Antibody Fv variants against a LysR family regulatory protein

The target was a LysR family regulatory protein from Enterobacteriaceae: MDIRTLRYFVEVVRQQSFTRAAEKLFVTQPTISKMLKNLEDELNCTLLIRDGRKLLLTDTGRVVFERGLAILAEFRQLEAELSDINHLNKGVLRLGIPRWSAC

The starting Fv, numbered sequentially along each chain (H: marks heavy, L: light, and target residues have no prefix): VH: QVQLVQSGAEVKKPGASVKVSCKAFGYTSLYYQDHWVRQAPGQGLEWVGWINYRGGYTRYAQKFQGRVTMTRDTSISTAYMELSRLRSDDTAVYYCARREFGTDEASVSWGQGTMVTVSS VL: DIQMTQSPSSVSASVGDRVTIACQASQYINNNLNWYQQRPGKAPQLLIYAASKLQSGVPSRFSGSGSGTDFTLTINSLQPEDFATYYCQQSDSTGVTFGGGTKLEIK

The predicted pose of the binder on its target:
Amino acid sequence: MDIRTLRYFVEVVRQQSFTRAAEKLFVTQPTISKMLKNLEDELNCTLLIRDGRKLLLTDTGRVVFERGLAILAEFRQLEAELSDINHLNKGVLRLGIPRWSAC
Amino acid sequence: QVQLVQSGAEVKKPGASVKVSCKAFGYTSLYYQDHWVRQAPGQGLEWVGWINYRGGYTRYAQKFQGRVTMTRDTSISTAYMELSRLRSDDTAVYYCARREFGTDEASVSWGQGTMVTVSS
Amino acid sequence: DIQMTQSPSSVSASVGDRVTIACQASQYINNNLNWYQQRPGKAPQLLIYAASKLQSGVPSRFSGSGSGTDFTLTINSLQPEDFATYYCQQSDSTGVTFGGGTKLEIK
């Protein structure tokens, strides 16, 4: 289980469509289906039910969706904090105060 | 496309049970539901229920609740419908139909049907 | 449960005719309606989904219209292979319901 797989699952639920989620994520629909199948196999649970035209979550699917949203938010925060650190380092190098004075 | 092949015709006495199989060949979406639909001689289509692609999730028509059980053996790509306490008005052709929901396009594949005759 | 009322129960027509088949739902179902064709001795086949969208491979002489509770299947310029029984079908959270069927016969 990884961040990409959770993002795929969350997007399928948001879009109510494997095809639209694939389009939004710039992947193919078979790729999303395979990744979600692998997620279900890894967790040994079923995430989705179809009721008429609606794509619904199982009880376990709801947990994965809600926790997936939280995990994705924390991952974005991590990326933002690392980006801020890299920006500060680049700013120091641009001002001519190198930490690598030996060079 | 997926091809659905059903078990052969069955003759049963009232009060018995029948178990019809539906085996899938070929490859389709990994996300689907297998529906069971019956048709009595000279009559219209009647929905019996569905079983989800995974996890044993099912829904049955109210008329069959308590008499029908749908199961799946994923190791052999086969869905089953078992109908118990048979009576003469259960005589019908029973179809399995796979509805895929991993794409936006409608996709429904039908088995050839299984004649179940209930007679004393 | 949602009841689906189909009319007429049978219709006689000639090759080349235009035929209209009606289907009425007992409750609002938006456009969640399918049409199936069943030839004698064969399994049903999907013709129309989402009330008006043709399934891949279905001839353009078939069309569906309607929304809410009132739906129509229209067949323009009947062909010999169109003589079959037609069913409307809805699905919702409680299950699936078919109409009673319309048998289209050669006049």
């Amino acid at each position: 289980m990884d961040i990409r797989t959770l993002r795929y699952f969350v997007e399928v639920v948001r879009q109510q469509s494997f095809t639209r989620a694939a389009e939004k994520l710039f992947v193919t629909q078979p790729t999303i289906s395979k990744m979600l199948k692998n997620l279900e196999d890894e967790l040994n649970c079923t995430l989705l039910i179809r009721d008429g035209r609606k794509l619904l979550l199982t009880d376990t699917g709801r947990v994965v969706f809600e926790r997936g949203l939280a995990i994705l938010a924390e991952f974005r925060q991590l990326e933002a904090e690392l980006s801020d650190i890299n920006h500060l380092n680049k700013g120091v190098l641009r001002l001519g105060i190198p930490r690598w004075s030996a060079c | 496309q997926v091809q659905l092949v059903q078990s052969g015709a069955e003759v049963k006495k009232p009060g018995a049970s029948v178990k019809v199989s539906c085996k899938a060949f070929g490859y389709t979406s990994l996300y689907y539901q297998d529906h069971w639909v019956r048709q009595a001689p000279g009559q219209g289509l009647e929905w019996v229920g569905w079983i989800n692609y995974r996890g044993g999730y099912t829904r049955y028509a109210q008329k069959f609740q308590g008499r029908v059980t749908m199961t799946r053996d994923t190791s052999i790509s086969t869905a089953y419908m078992e109908l118990s306490r048979l009576r003469s008005d259960d005589t019908a052709v029973y179809y399995c139909a796979r509805r895929e929901f991993g794409t936006d396009e409608a996709s429904v594949s039908w088995g050839q049907g299984t004649m179940v005759t209930v007679s004393s | 449960d949602i009841q689906m009322t189909q009319s007429p129960s049978s219709v006689s027509a000639s090759v080349g005719d235009r035929v209209t088949i009606a289907c009425q739902a007992s409750q609002y179902i938006n456009n969640n309606l399918n049409w199936y064709q069943q030839r004698p001795g064969k399994a049903p086949q999907l013709l129309i989904y989402a009330a008006s969208k043709l399934q891949s491979g279905v001839p353009s002489r078939f069309s569906g219209s309607g929304s809410g509770t009132d739906f129509t299947l229209t067949i323009n310029s009947l062909q010999p292979e169109d003589f079959a029984t037609y069913y409307c079908q809805q699905s919702d959270s409680t299950g699936v319901t078919f109409g009673g069927g319309t048998k289209l016969e050669i006049k």

All structures and binding effects described here were computed rather than measured.

Trial 1 checked Y to R at position H:31 and R to S at position H:54 in silico, and the pair looked like a downgrade. H:Y31 had rested against F18, S33, L36 and L48 and hydrogen-bonded to E40, while H:R54 had formed a salt bridge with D41. The variant could not be placed reliably. Arginine probably suited that partly nonpolar patch poorly, and serine was probably too short to reach D41.

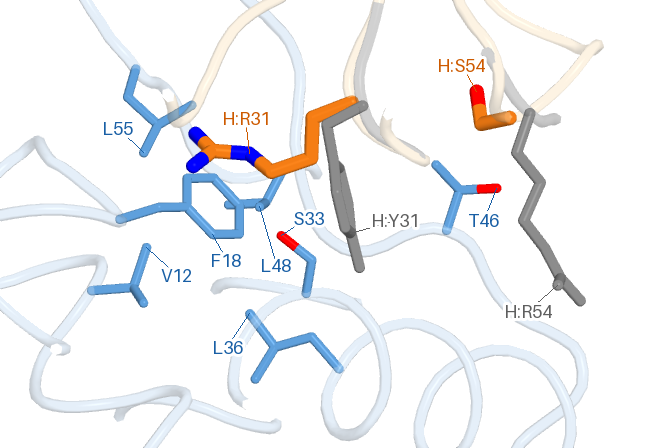
H:Y31R and H:R54S laid onto the earlier pose near F18, L36 and T46, with old side chains gray, new ones orange and target residues blue. In every panel, a dashed line is a polar contact in that particular model; the discussion ignores those that don't recur across predictions.

With G to T at position H:102 and V to L at position L:96 applied in trial 2, predicted binding was enhanced. The CDR-H3 glycine had offered only a backbone hydrogen bond to Q29. Threonine packed against F18 and Q29, hydrogen-bonded to Q29 and reached T19 through its backbone. Neither residue at L:96 made steady target contact, so threonine was the likelier contributor, though it was not tested alone. Both changes were carried forward.

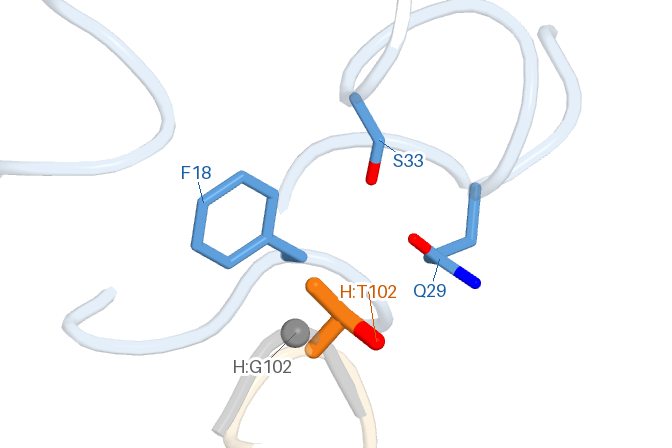
H:G102T beside target F18, Q29 and S33.

In the presence of S to N at position L:93 and T to H at position L:94, modelled binding in trial 3 appeared unaffected. These CDR-L3 residues kept their predecessors' roles, with asparagine grazing G52 and histidine hydrogen-bonding to D51. Elsewhere, H:R59 gained a salt bridge with D51 while H:D104 lost one with R20. Neither change was kept.

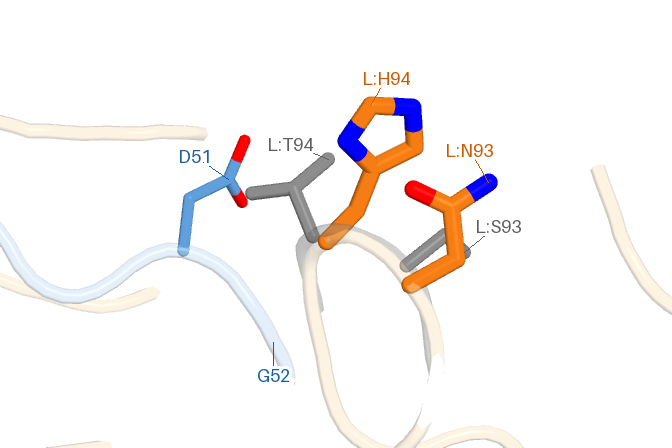
L:S93N and L:T94H beside target D51 and G52.

Trial 4 checked G to D at position H:56 in silico, and it looked like an upgrade. Glycine had made no steady contact, whereas aspartate hydrogen-bonded to T46, plausibly securing CDR-H2 against that target loop. H:N52 also switched its hydrogen bond from the L48 backbone to T46, and H:Y31 and H:Y53 gained packing against K37. This became the best design so far.

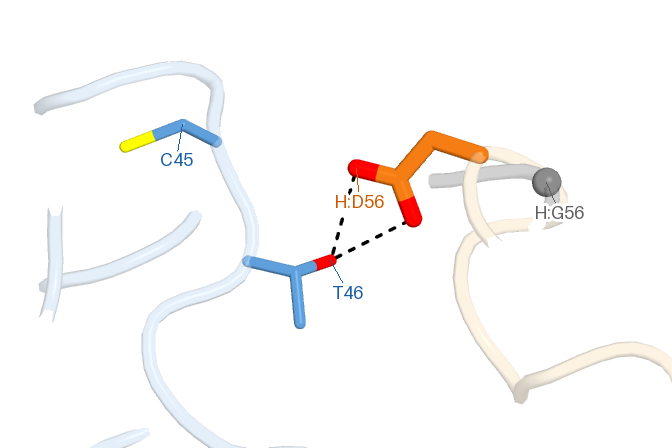
H:G56D beside target C45 and T46.

With L to K at position H:30 and T to N at position L:94 applied in trial 5, predicted binding was greatly reduced. H:L30 had lain against K34 and K37 on a target helix, and L:T94 had hydrogen-bonded to D51. No dependable pose emerged, but a lysine placed beside two others may have been repelled. The pair was dropped.

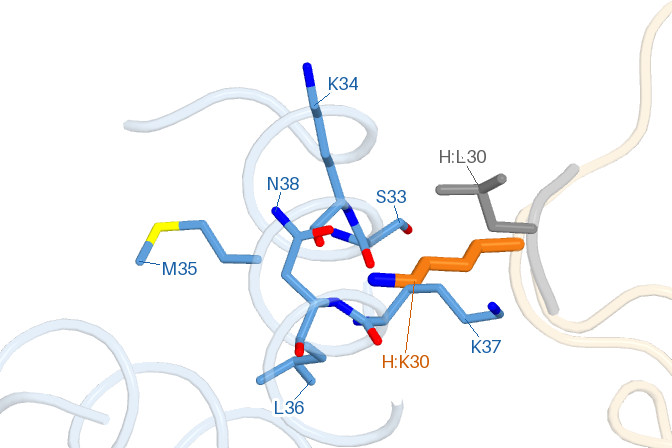
H:L30K laid onto the earlier pose near target S33, K34 and K37.

In trial 6, with S to T at position L:91 present, modelled binding appeared unaffected. Both residues made the same main-chain hydrogen bond to the R53 backbone, to which an extra methyl group apparently added nothing. Serine stayed.

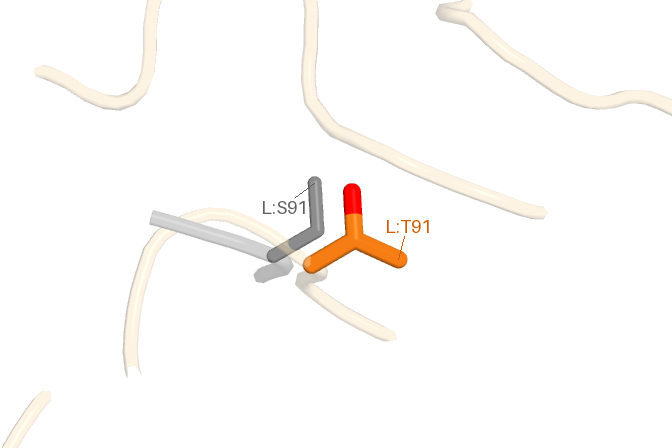
L:S91T, with no target residue close enough to be drawn.

Trial 7 checked Y to T at position H:57 and D to T at position H:104 in silico, and the result looked like a large downgrade. H:Y57 had covered T46, I49 and T58, while H:D104 had held S17 by a hydrogen bond and R20 by a salt bridge. The variant's placement was uncertain, and the loss of aromatic surface, negative charge or both could have been responsible. Neither change was kept.

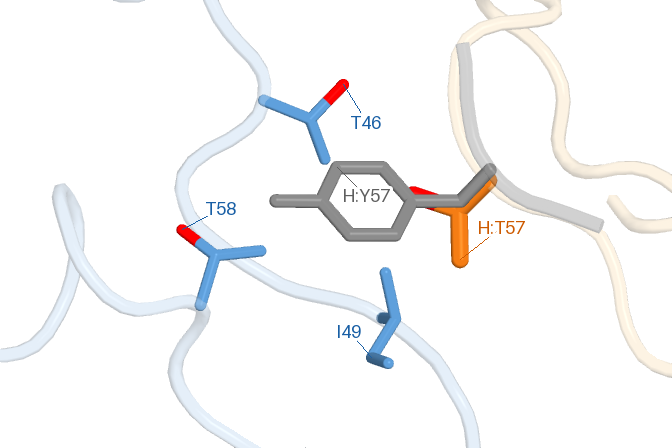
H:Y57T laid onto the earlier pose near target T46, I49 and T58.

With Y to G at position H:31 applied in trial 8, predicted binding fell sharply. This CDR-H1 tyrosine had packed against F18, S33, L36, K37 and E40, with hydrogen bonds to E40 and the backbone of L36 and K37. Glycine had no side chain to fill that space, and the variant yielded no trustworthy pose. The tyrosine, evidently an anchor, was retained.

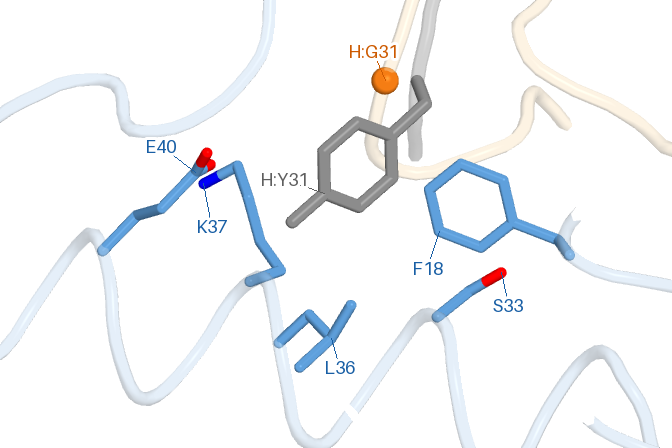
H:Y31G laid onto the earlier pose near target F18, L36 and E40.

In the presence of T to H at position H:102, modelled binding in trial 9 appeared unchanged. Histidine packed against F18 and Q29 as threonine had, although its only hydrogen bond ran from its backbone to Q29. This suggested that packing mattered more here than the exact hydrogen bonds. Threonine stayed.

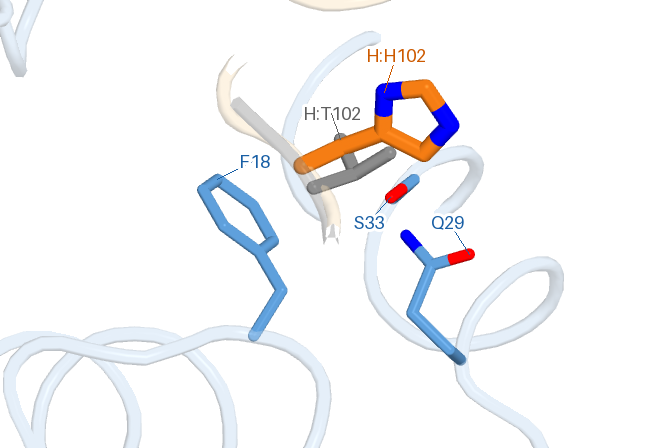
H:T102H beside target F18, Q29 and S33.

Trial 10 checked Q to E at position H:33 and T to E at position H:103 in silico, and the pair looked like a major downgrade. H:Q33 had leaned on R50 and hydrogen-bonded to its backbone, while H:T103 had only brushed T19 and Q29. Unlike glutamine, a charged glutamate side chain cannot donate a hydrogen bond, which may have mattered at H:33, but no reliable pose was available to support this. Both changes were discarded.

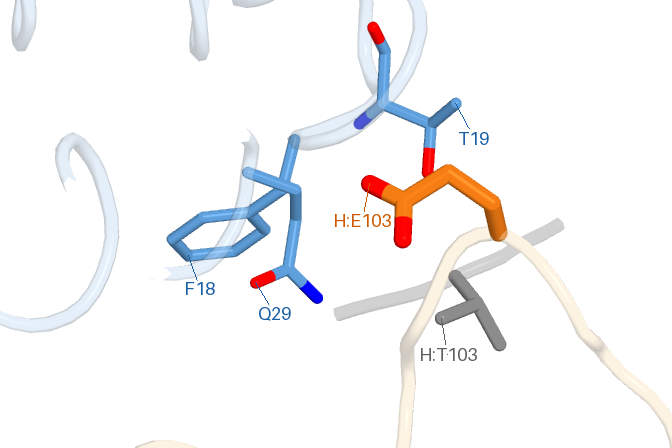
H:T103E laid onto the earlier pose near target F18, T19 and Q29.

With Y to W at position H:57 and D to W at position H:104 applied in trial 11, predicted binding was much reduced. The complex could not be modelled with confidence. One tryptophan enlarged the ring that had covered T46, I49 and T58, while the other put uncharged bulk where aspartate had paired with S17 and R20. The best design so far stood.

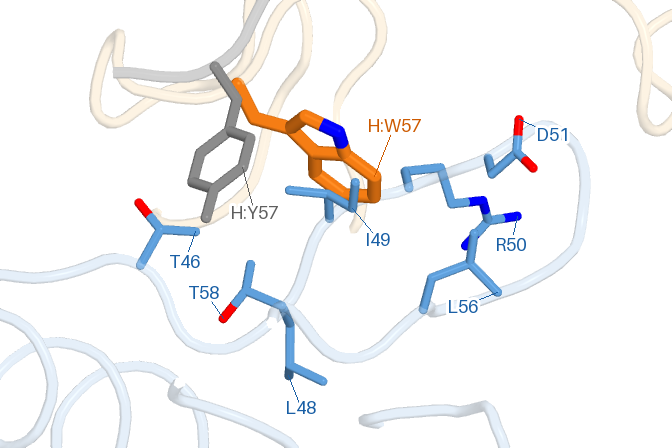
H:Y57W laid onto the earlier pose near target T46, I49 and T58.

In the presence of Y to P at position H:53 and T to E at position H:103, modelled binding in trial 12 appeared diminished. Proline kept neither the tyrosine's packing against K37 and E40 nor its hydrogen bond to E40. Glutamate gained packing and a hydrogen bond at T19, but neighbouring H:F101 lost contact with F18 and L55, and H:T102 with F18. The losses seemingly outweighed the gain, and the pair was dropped.

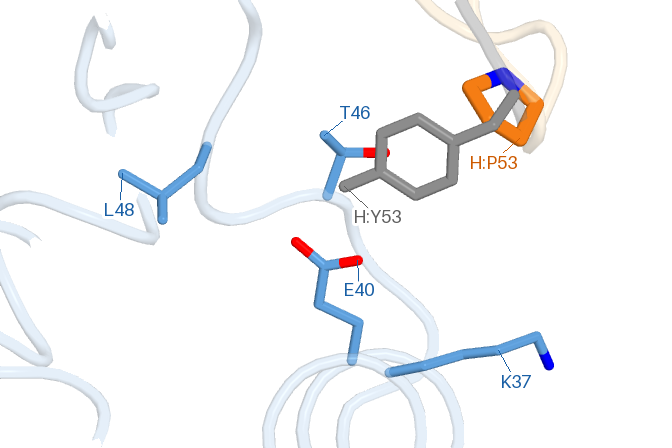
H:Y53P beside target K37, E40, T46 and L48.

Trial 13 checked L to V at position H:30 and Y to W at position H:57 in silico, and it looked like a wash. Valine lay against S33 and K37 instead of K34 and K37, and tryptophan covered the same residues as tyrosine. Tolerance of tryptophan here pointed to H:104 as the likelier problem in trial 11. Neither change was kept.

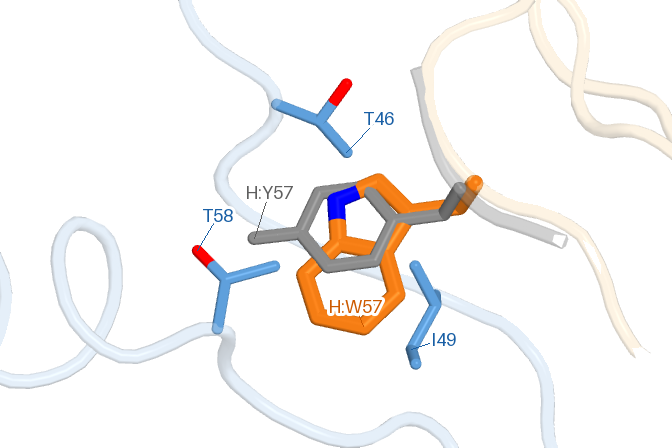
H:Y57W beside target T46, I49 and T58.

With S to D at position L:91 applied in trial 14, predicted binding was enhanced. Aspartate kept the backbone hydrogen bond with R53, packed against G52 and R53, and formed a salt bridge with R53, while L:D92 gave up its own backbone bond and salt bridge there. Since threonine had made no difference, a better-placed negative charge was a plausible explanation. The change was carried forward.

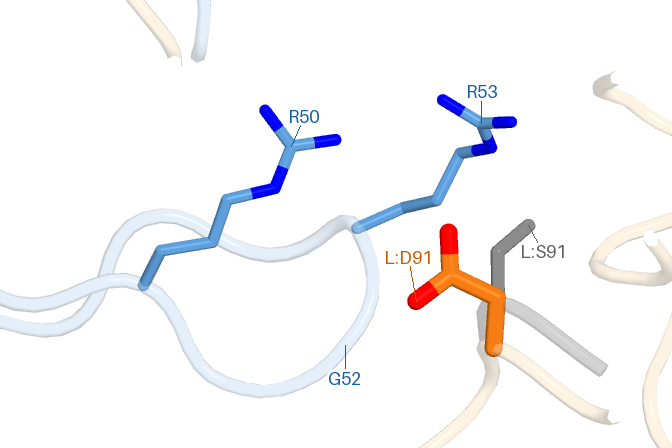
L:S91D beside target R50, G52 and R53.

In the presence of R to N at position H:54, modelled binding in trial 15 appeared diminished. Despite sitting near the like charge of K37, arginine had formed a salt bridge with D41, hydrogen-bonded to N44 and packed along N44, C45 and T46. Asparagine made only a hydrogen bond to T46, suggesting that length and positive charge were both useful. Arginine stayed.

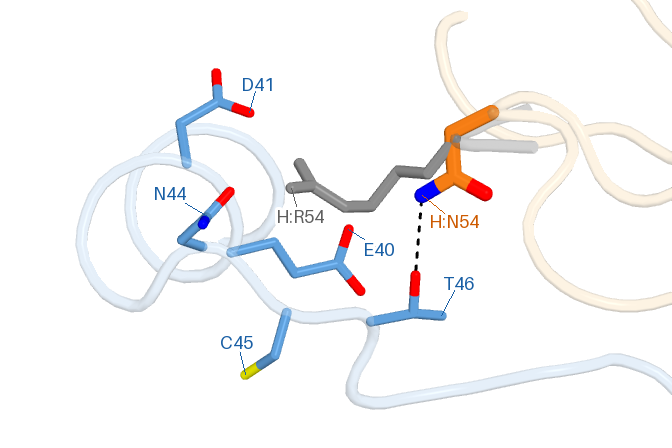
H:R54N beside target D41, N44, C45 and T46.

Trial 16 checked R to D at position H:99 and S to V at position L:93 in silico, and the pair looked like an upgrade. H:R99 had put a positive charge next to R50, and aspartate replaced that likely repulsion with a salt bridge. Valine, like serine, only skimmed D51 and G52. The charge reversal was the more natural explanation, although no variant isolated it. Both changes were kept.

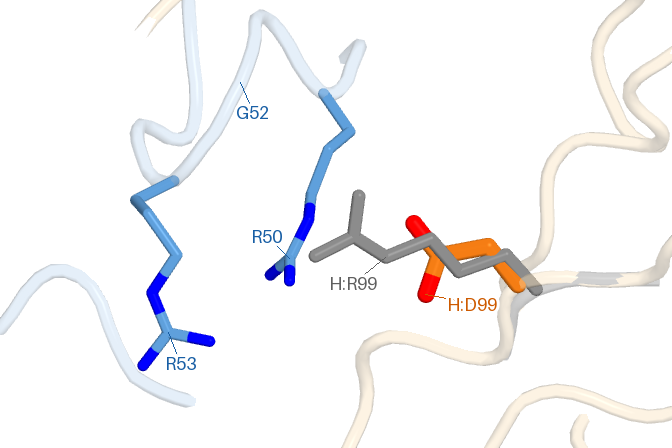
H:R99D beside target R50, G52 and R53.

The overall best design came from trial 16 and carried H:G56D, H:R99D, H:G102T, L:S91D, L:S93V and L:V96L. It was predicted to bind far better than the start, with a confidently modelled interface.

Its sequence was: VH: QVQLVQSGAEVKKPGASVKVSCKAFGYTSLYYQDHWVRQAPGQGLEWVGWINYRGDYTRYAQKFQGRVTMTRDTSISTAYMELSRLRSDDTAVYYCARDEFTTDEASVSWGQGTMVTVSS VL: DIQMTQSPSSVSASVGDRVTIACQASQYINNNLNWYQQRPGKAPQLLIYAASKLQSGVPSRFSGSGSGTDFTLTINSLQPEDFATYYCQQDDVTGLTFGGGTKLEIK

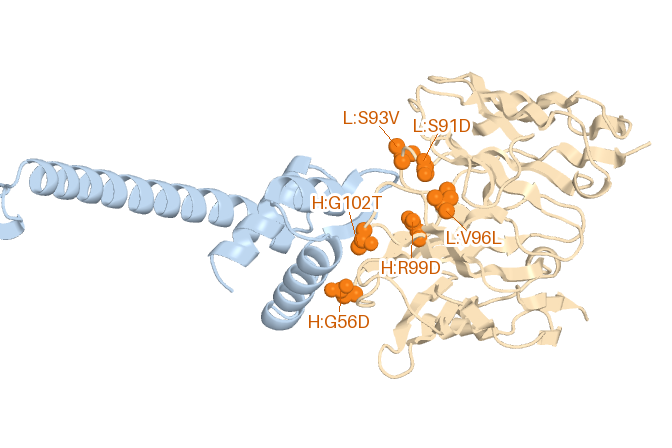
The whole final complex, with the target pale blue, the binder pale orange and side chains that differ from the start as orange spheres.

Overall, the predictions favored an interface carried mainly by the heavy chain, with tyrosines at H:31 and H:53 against the helix bearing K37 and E40, and an aromatic ring at H:57 over T46, I49 and T58. They also favored leucine or valine at H:30, glutamine at H:33 beside the R50 backbone, and a side chain at H:102 able to pack against F18 and Q29. Around these, the preferred designs matched polar partners: arginine at H:54 for D41, and aspartates at H:56 for T46, H:99 for R50, H:104 for R20 and L:91 for R53.

The clearest things to avoid, by prediction, were removing the H:31 ring and shortening H:R54 to a neutral residue. Paired changes argued less directly against positive charge at H:30 or H:99, glutamate at H:33 or H:103, proline at H:53, a small residue at H:57 and loss of the acid at H:104.